How does a binder grip a helical surface where bulky aromatic and aliphatic side chains sit right beside acids and amides? It has to cover the greasy parts without leaving the polar ones buried and unpaired. That is the problem posed by our target, a winged helix-turn-helix domain-containing protein from Bacteroidales.

Target sequence: MVRLSINDKAYRIWQLLIDEKCMSVQGIAAHTYYEKEHVLLSLGWLIRENLVVLHDDDGVLLAELVTPISEKYY

Starting binder, a nanobody (VHH): QVQLQESGGGLVQAGGSLRLSCAASGNSISNILMGWYRQAPGKEREFVAGIYKESTFYADSVKGRFTISRDNAKNTVYLQMNSLKPEDTAVYYCAAYDPSLAENYWGQGTQVTVSS

Predicted starting complex, target first:
Amino acid sequence: MVRLSINDKAYRIWQLLIDEKCMSVQGIAAHTYYEKEHVLLSLGWLIRENLVVLHDDDGVLLAELVTPISEKYY
Amino acid sequence: QVQLQESGGGLVQAGGSLRLSCAASGNSISNILMGWYRQAPGKEREFVAGIYKESTFYADSVKGRFTISRDNAKNTVYLQMNSLKPEDTAVYYCAAYDPSLAENYWGQGTQVTVSS
């Protein structure tokens, strides 16, 4: 039984957002080939850990990497 | 471009502790996503923990028991594993993701065996 657990998918999405900074939920699904439901669950984990925030831009959900305070200086 | 060398694996009784180290060379790890994966016999490799700058993320199965940390001066990442269980038995791999190159690097792995 193969299990990319939701934890594994969340980590992959965190890695993707470190690279891309901001992506739509649809864009994440298209890039990862994960089901949209699994993308949303994974983002829920990342949001709980304060690694990602969601924005609703006219009905489009955008996931944005939380910028650590150290990146704001220098 | 980054070379990774794991160490610290071994045999330990359930409830015990181990600290794994991953020494990196070839580039500084300060702006690299560093992580640990593990693979038990007959299973797929699974995520354990990751660190990027001051941010950490843990698999649910290890949260509260394992701590990832780094020492930029030594260019080394650690995995402190406490309250070990037999199901933690696996080969543990250090991994690096350099976002500037969009490249992944892997160590050779270190065996952790937790006896009941």

Nothing here is measured: every structure and outcome comes from a computational prediction. Residues are numbered sequentially along each chain, not by an antibody scheme. Each mutant is made from, and compared with, the best binder so far, called the current lead.

Q: Binder E54 in CDR2 hydrogen-bonds to target S70, and binder Y97 in CDR3 rests against target Q15. Does E54->D with Y97->V compromise predicted binding relative to the current lead?

A: Yes, severely. The model finds no convincing way to dock this mutant. Both side chains get shorter and may fall short of their partners, but the two effects cannot be separated. The starting design stays.

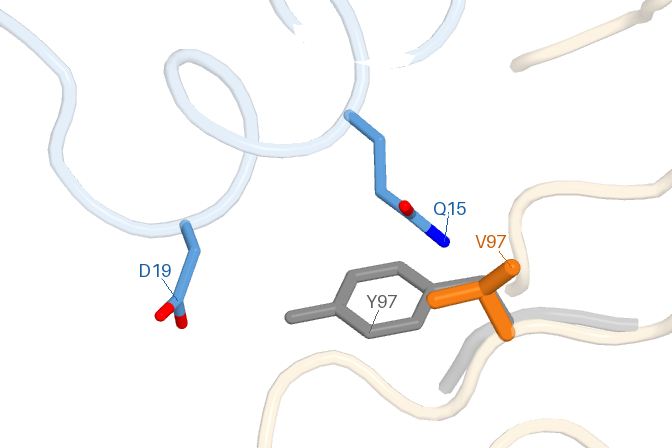
Y97->V overlaid on the earlier pose near target Q15 and D19, with the old side chain gray, the new one orange and target residues blue. Here and below, any dashes link polar atoms that lie close in one sampled model; the description keeps to bonds found in a majority of the models.

Q: Binder M34 in CDR1 grazes target Y11, while binder N104 in CDR3 hydrogen-bonds to target Q15. Does the mutant with M34->L and N104->I gain or lose predicted affinity?

A: It loses a great deal, and no reliable complex emerges. Isoleucine puts a branched hydrocarbon beside a polar amide, which may hurt, though the leucine could also be responsible.

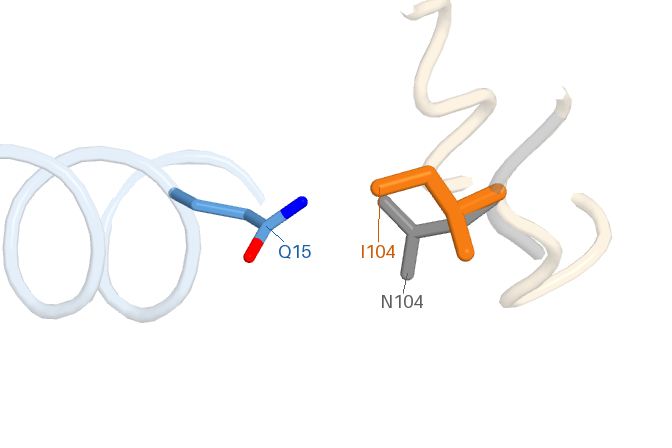
N104->I overlaid on the earlier pose, beside target Q15.

Q: Now take N104->H alone, again replacing the binder's hydrogen-bond partner for target Q15. Is it predicted to be affinity-enhancing, affinity-reducing or affinity-neutral?

A: Strongly affinity-reducing in the model, with no dependable docking. Histidine can form hydrogen bonds too, so polarity alone seems insufficient. Its ring may be too large or badly angled for this spot.

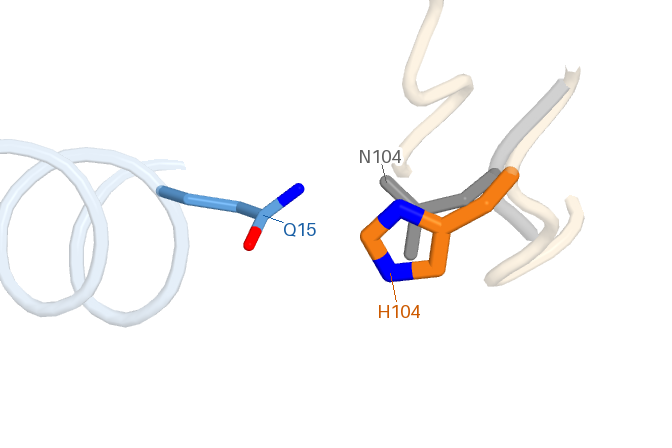
N104->H superimposed on the earlier pose, with target Q15.

Q: Binder L33 in CDR1 nestles among target Y11, W14, Q15 and I18, and binder S55 in CDR2 touches target W14. Does L33->K with S55->A compromise modelled binding?

A: Yes, badly, and the binder's placement becomes uncertain. Burying lysine's charge in a largely hydrophobic patch is the likelier cause, although the alanine cannot be cleared.

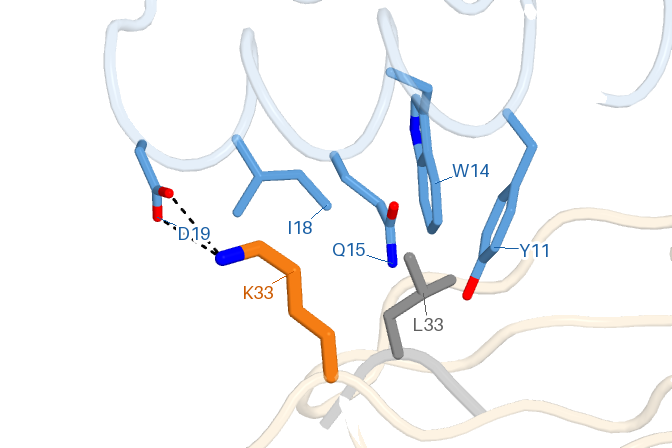
L33->K among target Y11, W14, Q15, I18 and D19.

Q: Binder F57 in CDR2 sits in a pocket lined by target A10, Y11, W14, W45, L46, E49 and L51. Does F57->S gain or lose predicted affinity?

A: It loses heavily, leaving no credible bound structure. This single mutation points directly at the phenyl ring. A small polar serine probably leaves the mostly nonpolar pocket unfilled.

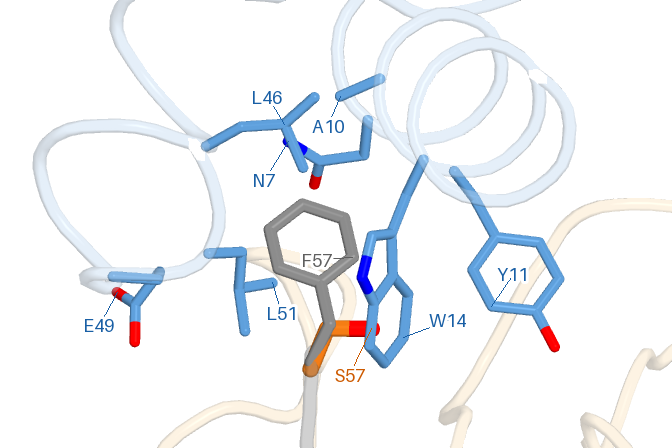
F57->S overlaid on the earlier pose, amid target N7, A10, Y11, W14, L46, E49 and L51.

Q: Binder S55 lies against target W14. How does the model categorise S55->D: affinity-enhancing, reducing or neutral?

A: Predicted affinity is sharply reduced, and the complex is no longer well defined. Aspartate holds its charge close to the backbone, so it may have to shed water beside the tryptophan with nothing to compensate.

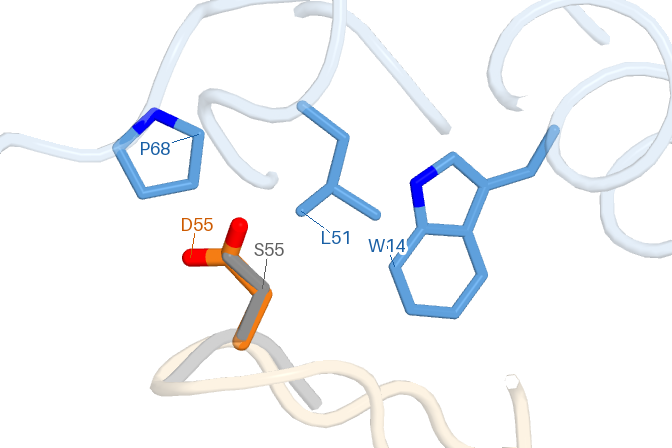
S55->D placed on the earlier pose, near target W14, L51 and P68.

Q: Binder T56 in CDR2 only brushes target W14 and L51. Does T56->I compromise predicted binding?

A: No, it roughly matches the current lead. Isoleucine skims the same two residues, so its extra hydrophobic surface apparently goes unused. The mutation is not kept.

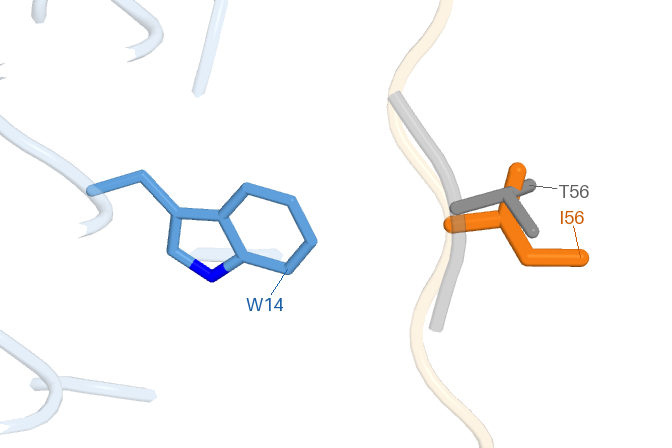
T56->I beside target W14.

Q: Binder F57 fills the pocket around target Y11, W14 and L46, and binder Y97 leans on target Q15. Does F57->Y with Y97->R gain or lose computed affinity?

A: It loses by a wide margin, with no trustworthy pose. The pocket may have no place for an added hydroxyl, or arginine may be a poor substitute for the CDR3 ring. Either could explain it.

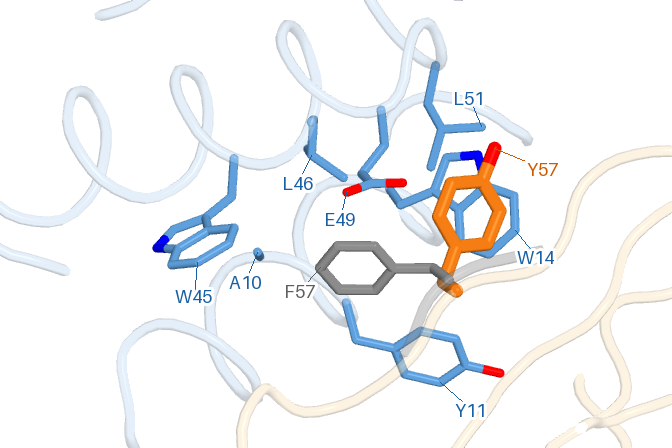
F57->Y overlaid on the earlier pose, amid target A10, Y11, W14, W45, L46, E49 and L51.

Q: S55->I replaces the binder serine next to target W14 with a hydrophobic residue. Is the expected effect on affinity enhancing, reducing or neutral?

A: Greatly reducing, and the model cannot settle on a binding mode. Being greasy is evidently not enough here. Isoleucine branches close to the backbone and may crowd the target or strain the loop.

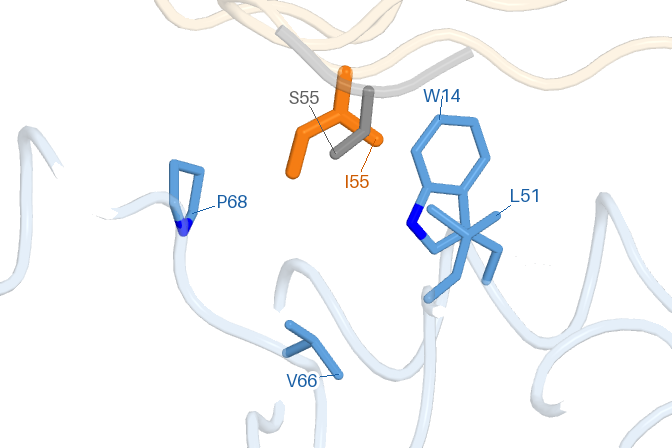
S55->I with target W14, L51, V66 and P68.

Q: Binder I32 in CDR1 has no consistent target contact, while binder S55 touches target W14. Does I32->M with S55->R compromise predicted binding?

A: No, it is a predicted improvement, and this mutant becomes the current lead. M32 still has no regular partner, but R55 lies against target W14 and L51 and hydrogen-bonds to the backbone of target N50. Elsewhere, binder F47 picks up target N7, and binder E54 loses its hydrogen bond to target S70. Arginine's flexible stem may slip past the tryptophan while carrying its charge farther out, though this pair alone cannot assign credit.

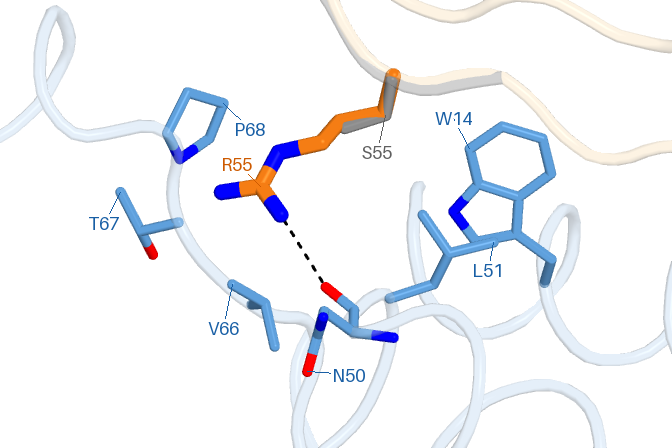
S55->R with target W14, N50, L51, V66, T67 and P68.

Q: In the current lead, binder F57 still occupies its pocket around target Y11 and W14, while binder N104 now only grazes target Q15. Does F57->A with N104->Q gain or lose predicted affinity?

A: It loses a lot, and no reliable docking remains. Alanine presumably leaves a cavity much as serine would, though the longer amide at binder position 104 may contribute.

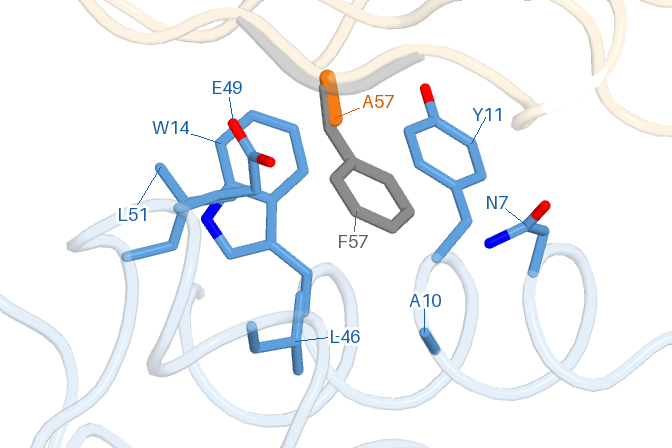
F57->A superimposed on the earlier pose, amid target N7, A10, Y11, W14, L46, E49 and L51.

Q: Binder Y52 in CDR2 covers target W14 and I18, and binder P99 in CDR3 also meets target I18. Is Y52->D with P99->Q predicted to enhance affinity, reduce it or leave it unchanged?

A: The prediction is a steep reduction, without a convincing complex. Both mutations put polar groups against hydrophobic surface, a plausible cost that cannot be divided between them.

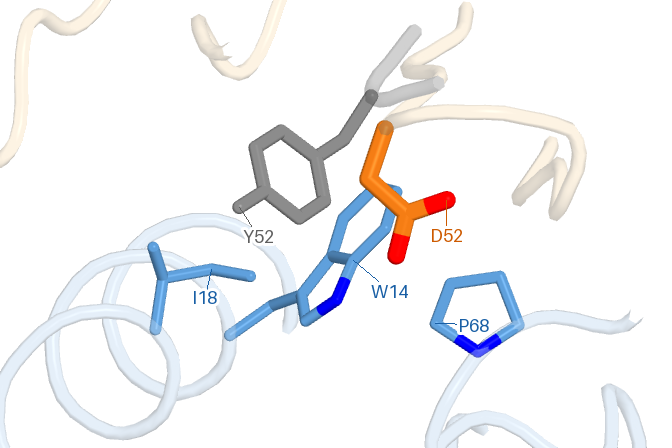
Y52->D near target W14, I18 and P68.

Q: Binder L33 contacts target Y11, W14, Q15 and I18, and binder Y52 shares target W14 and I18. Does L33->F with Y52->L compromise modelled binding?

A: Yes, drastically, and the model cannot place the binder with any certainty. Both replacements are hydrophobic, which suggests that shape matters too. Phenylalanine may overfill one site, or leucine may underfill the other.

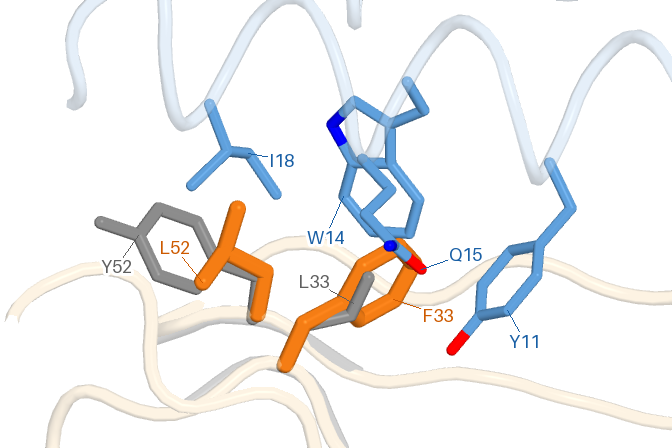
L33->F and Y52->L overlaid on the earlier pose, with target Y11, W14, Q15 and I18.

Q: Binder R55 touches target W14 and L51 and hydrogen-bonds to the backbone of target N50. Does the reversion R55->S, with binder M32 retained, gain or lose predicted affinity?

A: It loses affinity in the model. Serine reaches only target W14, and binder F47 gives up its contact with target N7. This isolates a benefit of arginine over serine, possibly from its longer reach, and R55 stays.

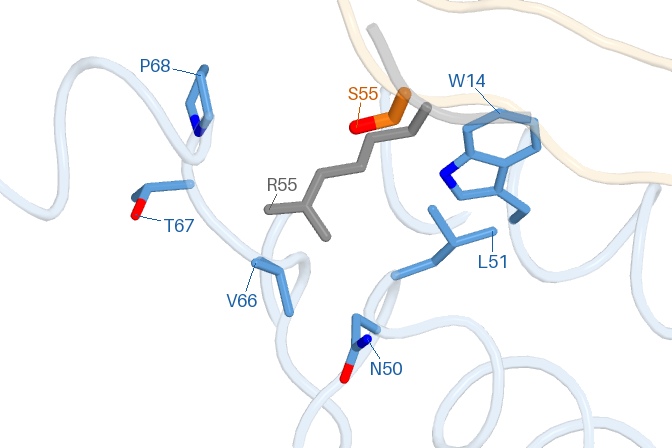
R55->S with target W14, N50, L51, V66, T67 and P68.

Q: Binder K53 in CDR2 lies against target E71 and forms a salt bridge with it. Is K53->H computed to be affinity-enhancing, reducing or neutral?

A: Affinity-enhancing in the prediction, so it joins the current lead. The salt bridge goes, but H53 contacts target P68, S70 and E71, and binder E54 now meets target I69. A compact ring fitted against this stretch may be worth more than a charge pair that competes with water.

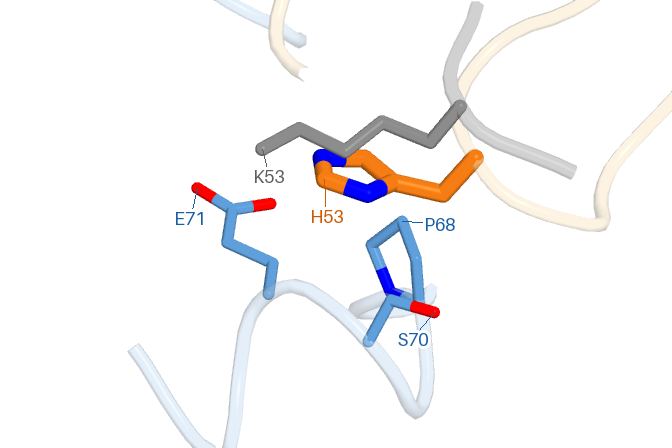
K53->H with target P68, S70 and E71.

Q: Binder E54 now sits against target P68 and I69 and hydrogen-bonds to the latter's backbone. Does E54->Y compromise predicted binding?

A: Yes, it does, so E54 stays. Tyrosine finds no lasting contact, and binder Y52 loses both its contact with target P68 and a hydrogen bond to target E71. Binder R55 regains the bond to target N50, which the current lead lacks, but that does not compensate. Glutamate probably helps hold this end of the target against CDR2.

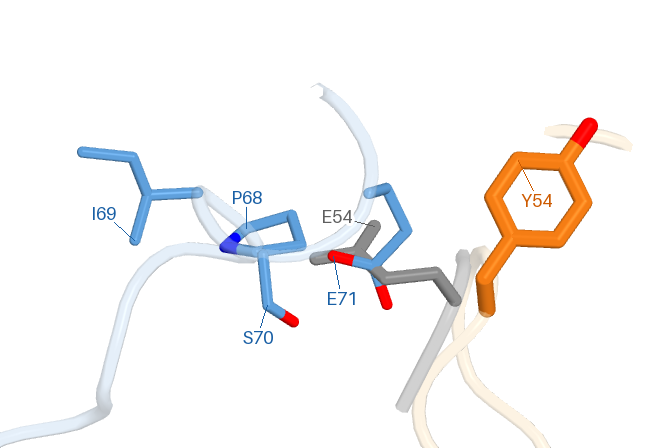
E54->Y with target P68, I69, S70 and E71.

Q: Binder G50 in CDR2 lightly touches target Y11 and W14. Binder Y97 now contacts target Q15 and D19, hydrogen-bonding to the latter. Does G50->R with Y97->I gain or lose expected affinity?

A: It suffers a large predicted loss, with no dependable pose. Arginine may not fit where glycine sits, and isoleucine cannot make tyrosine's hydrogen bond. Neither explanation is tested separately.

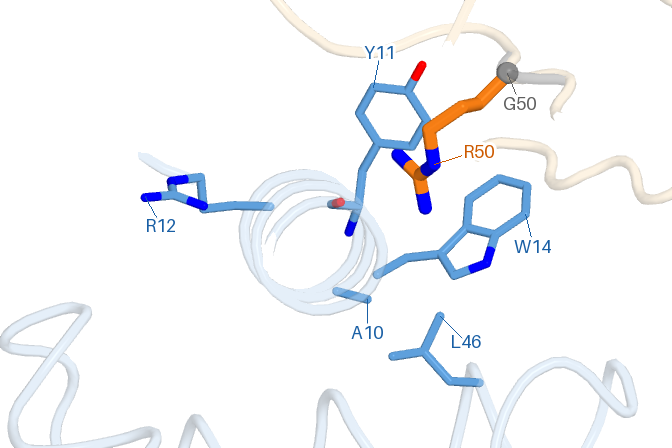
G50->R placed on the earlier pose, near target A10, Y11, R12, W14 and L46.

Q: Binder R55 now rests on target W14, L51 and P68. Is R55->G predicted to be affinity-enhancing, reducing or neutral?

A: About neutral, and the current lead keeps R55. Glycine makes only glancing contact with target W14 and L51, so the contacts do not explain why it holds up when serine, in an earlier background, does not. Glycine may suit the loop's backbone, or binder H53 may make arginine's contacts dispensable.

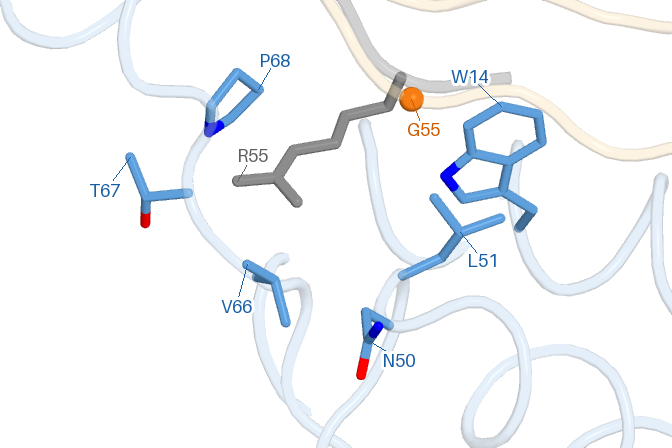
R55->G with target W14, N50, L51, V66, T67 and P68.

The best design overall carries I32->M, K53->H and S55->R. It is predicted to bind far better than the starting nanobody, with a confidently modelled interface.

Final sequence: QVQLQESGGGLVQAGGSLRLSCAASGNSISNMLMGWYRQAPGKEREFVAGIYHERTFYADSVKGRFTISRDNAKNTVYLQMNSLKPEDTAVYYCAAYDPSLAENYWGQGTQVTVSS

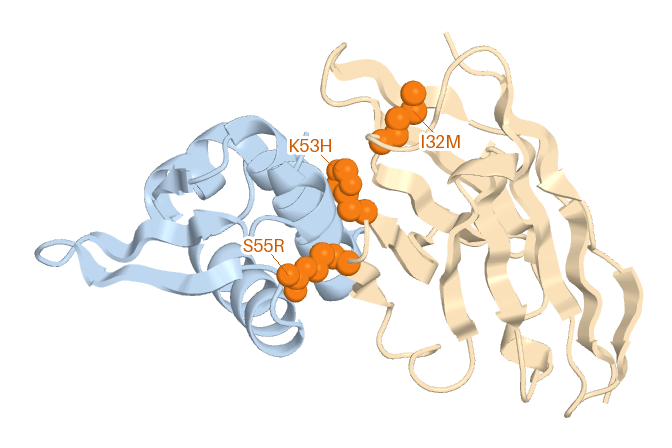
The whole final complex, with the target pale blue, the binder pale orange and the side chains that differ from the start as orange spheres.

So what does this target want? The predictions favor a closely fitted hydrophobic core, with binder F57 in the pocket beside target Y11 and W14, and binder L33, Y52 and P99 over the patch around target W14 and I18. The evidence is most direct for F57, since the others change only in pairs. Around that core, the modelled binder framework makes backbone hydrogen bonds from F47 and D60 to target D8 and N7, and a salt bridge from K63 to target E49, none of them tested by mutation.

At the rim, the predictions favor histidine over lysine at binder position 53 and glutamate over tyrosine at 54, facing target P68 through E71. Binder position 55 does well with arginine and, alongside H53, accepts glycine. Binder Y97 offers a ring and a hydroxyl to target Q15 and D19, and every mutant replacing it fares poorly, though always with a second mutation. Binder M32 has no demonstrated benefit of its own.

The binder changes to avoid, by these predictions, are a small residue at 57, aspartate or isoleucine at 55, and histidine at 104. More tentatively, the paired mutations argue against adding charge or reshaping the side chains at 33, 50 and 52.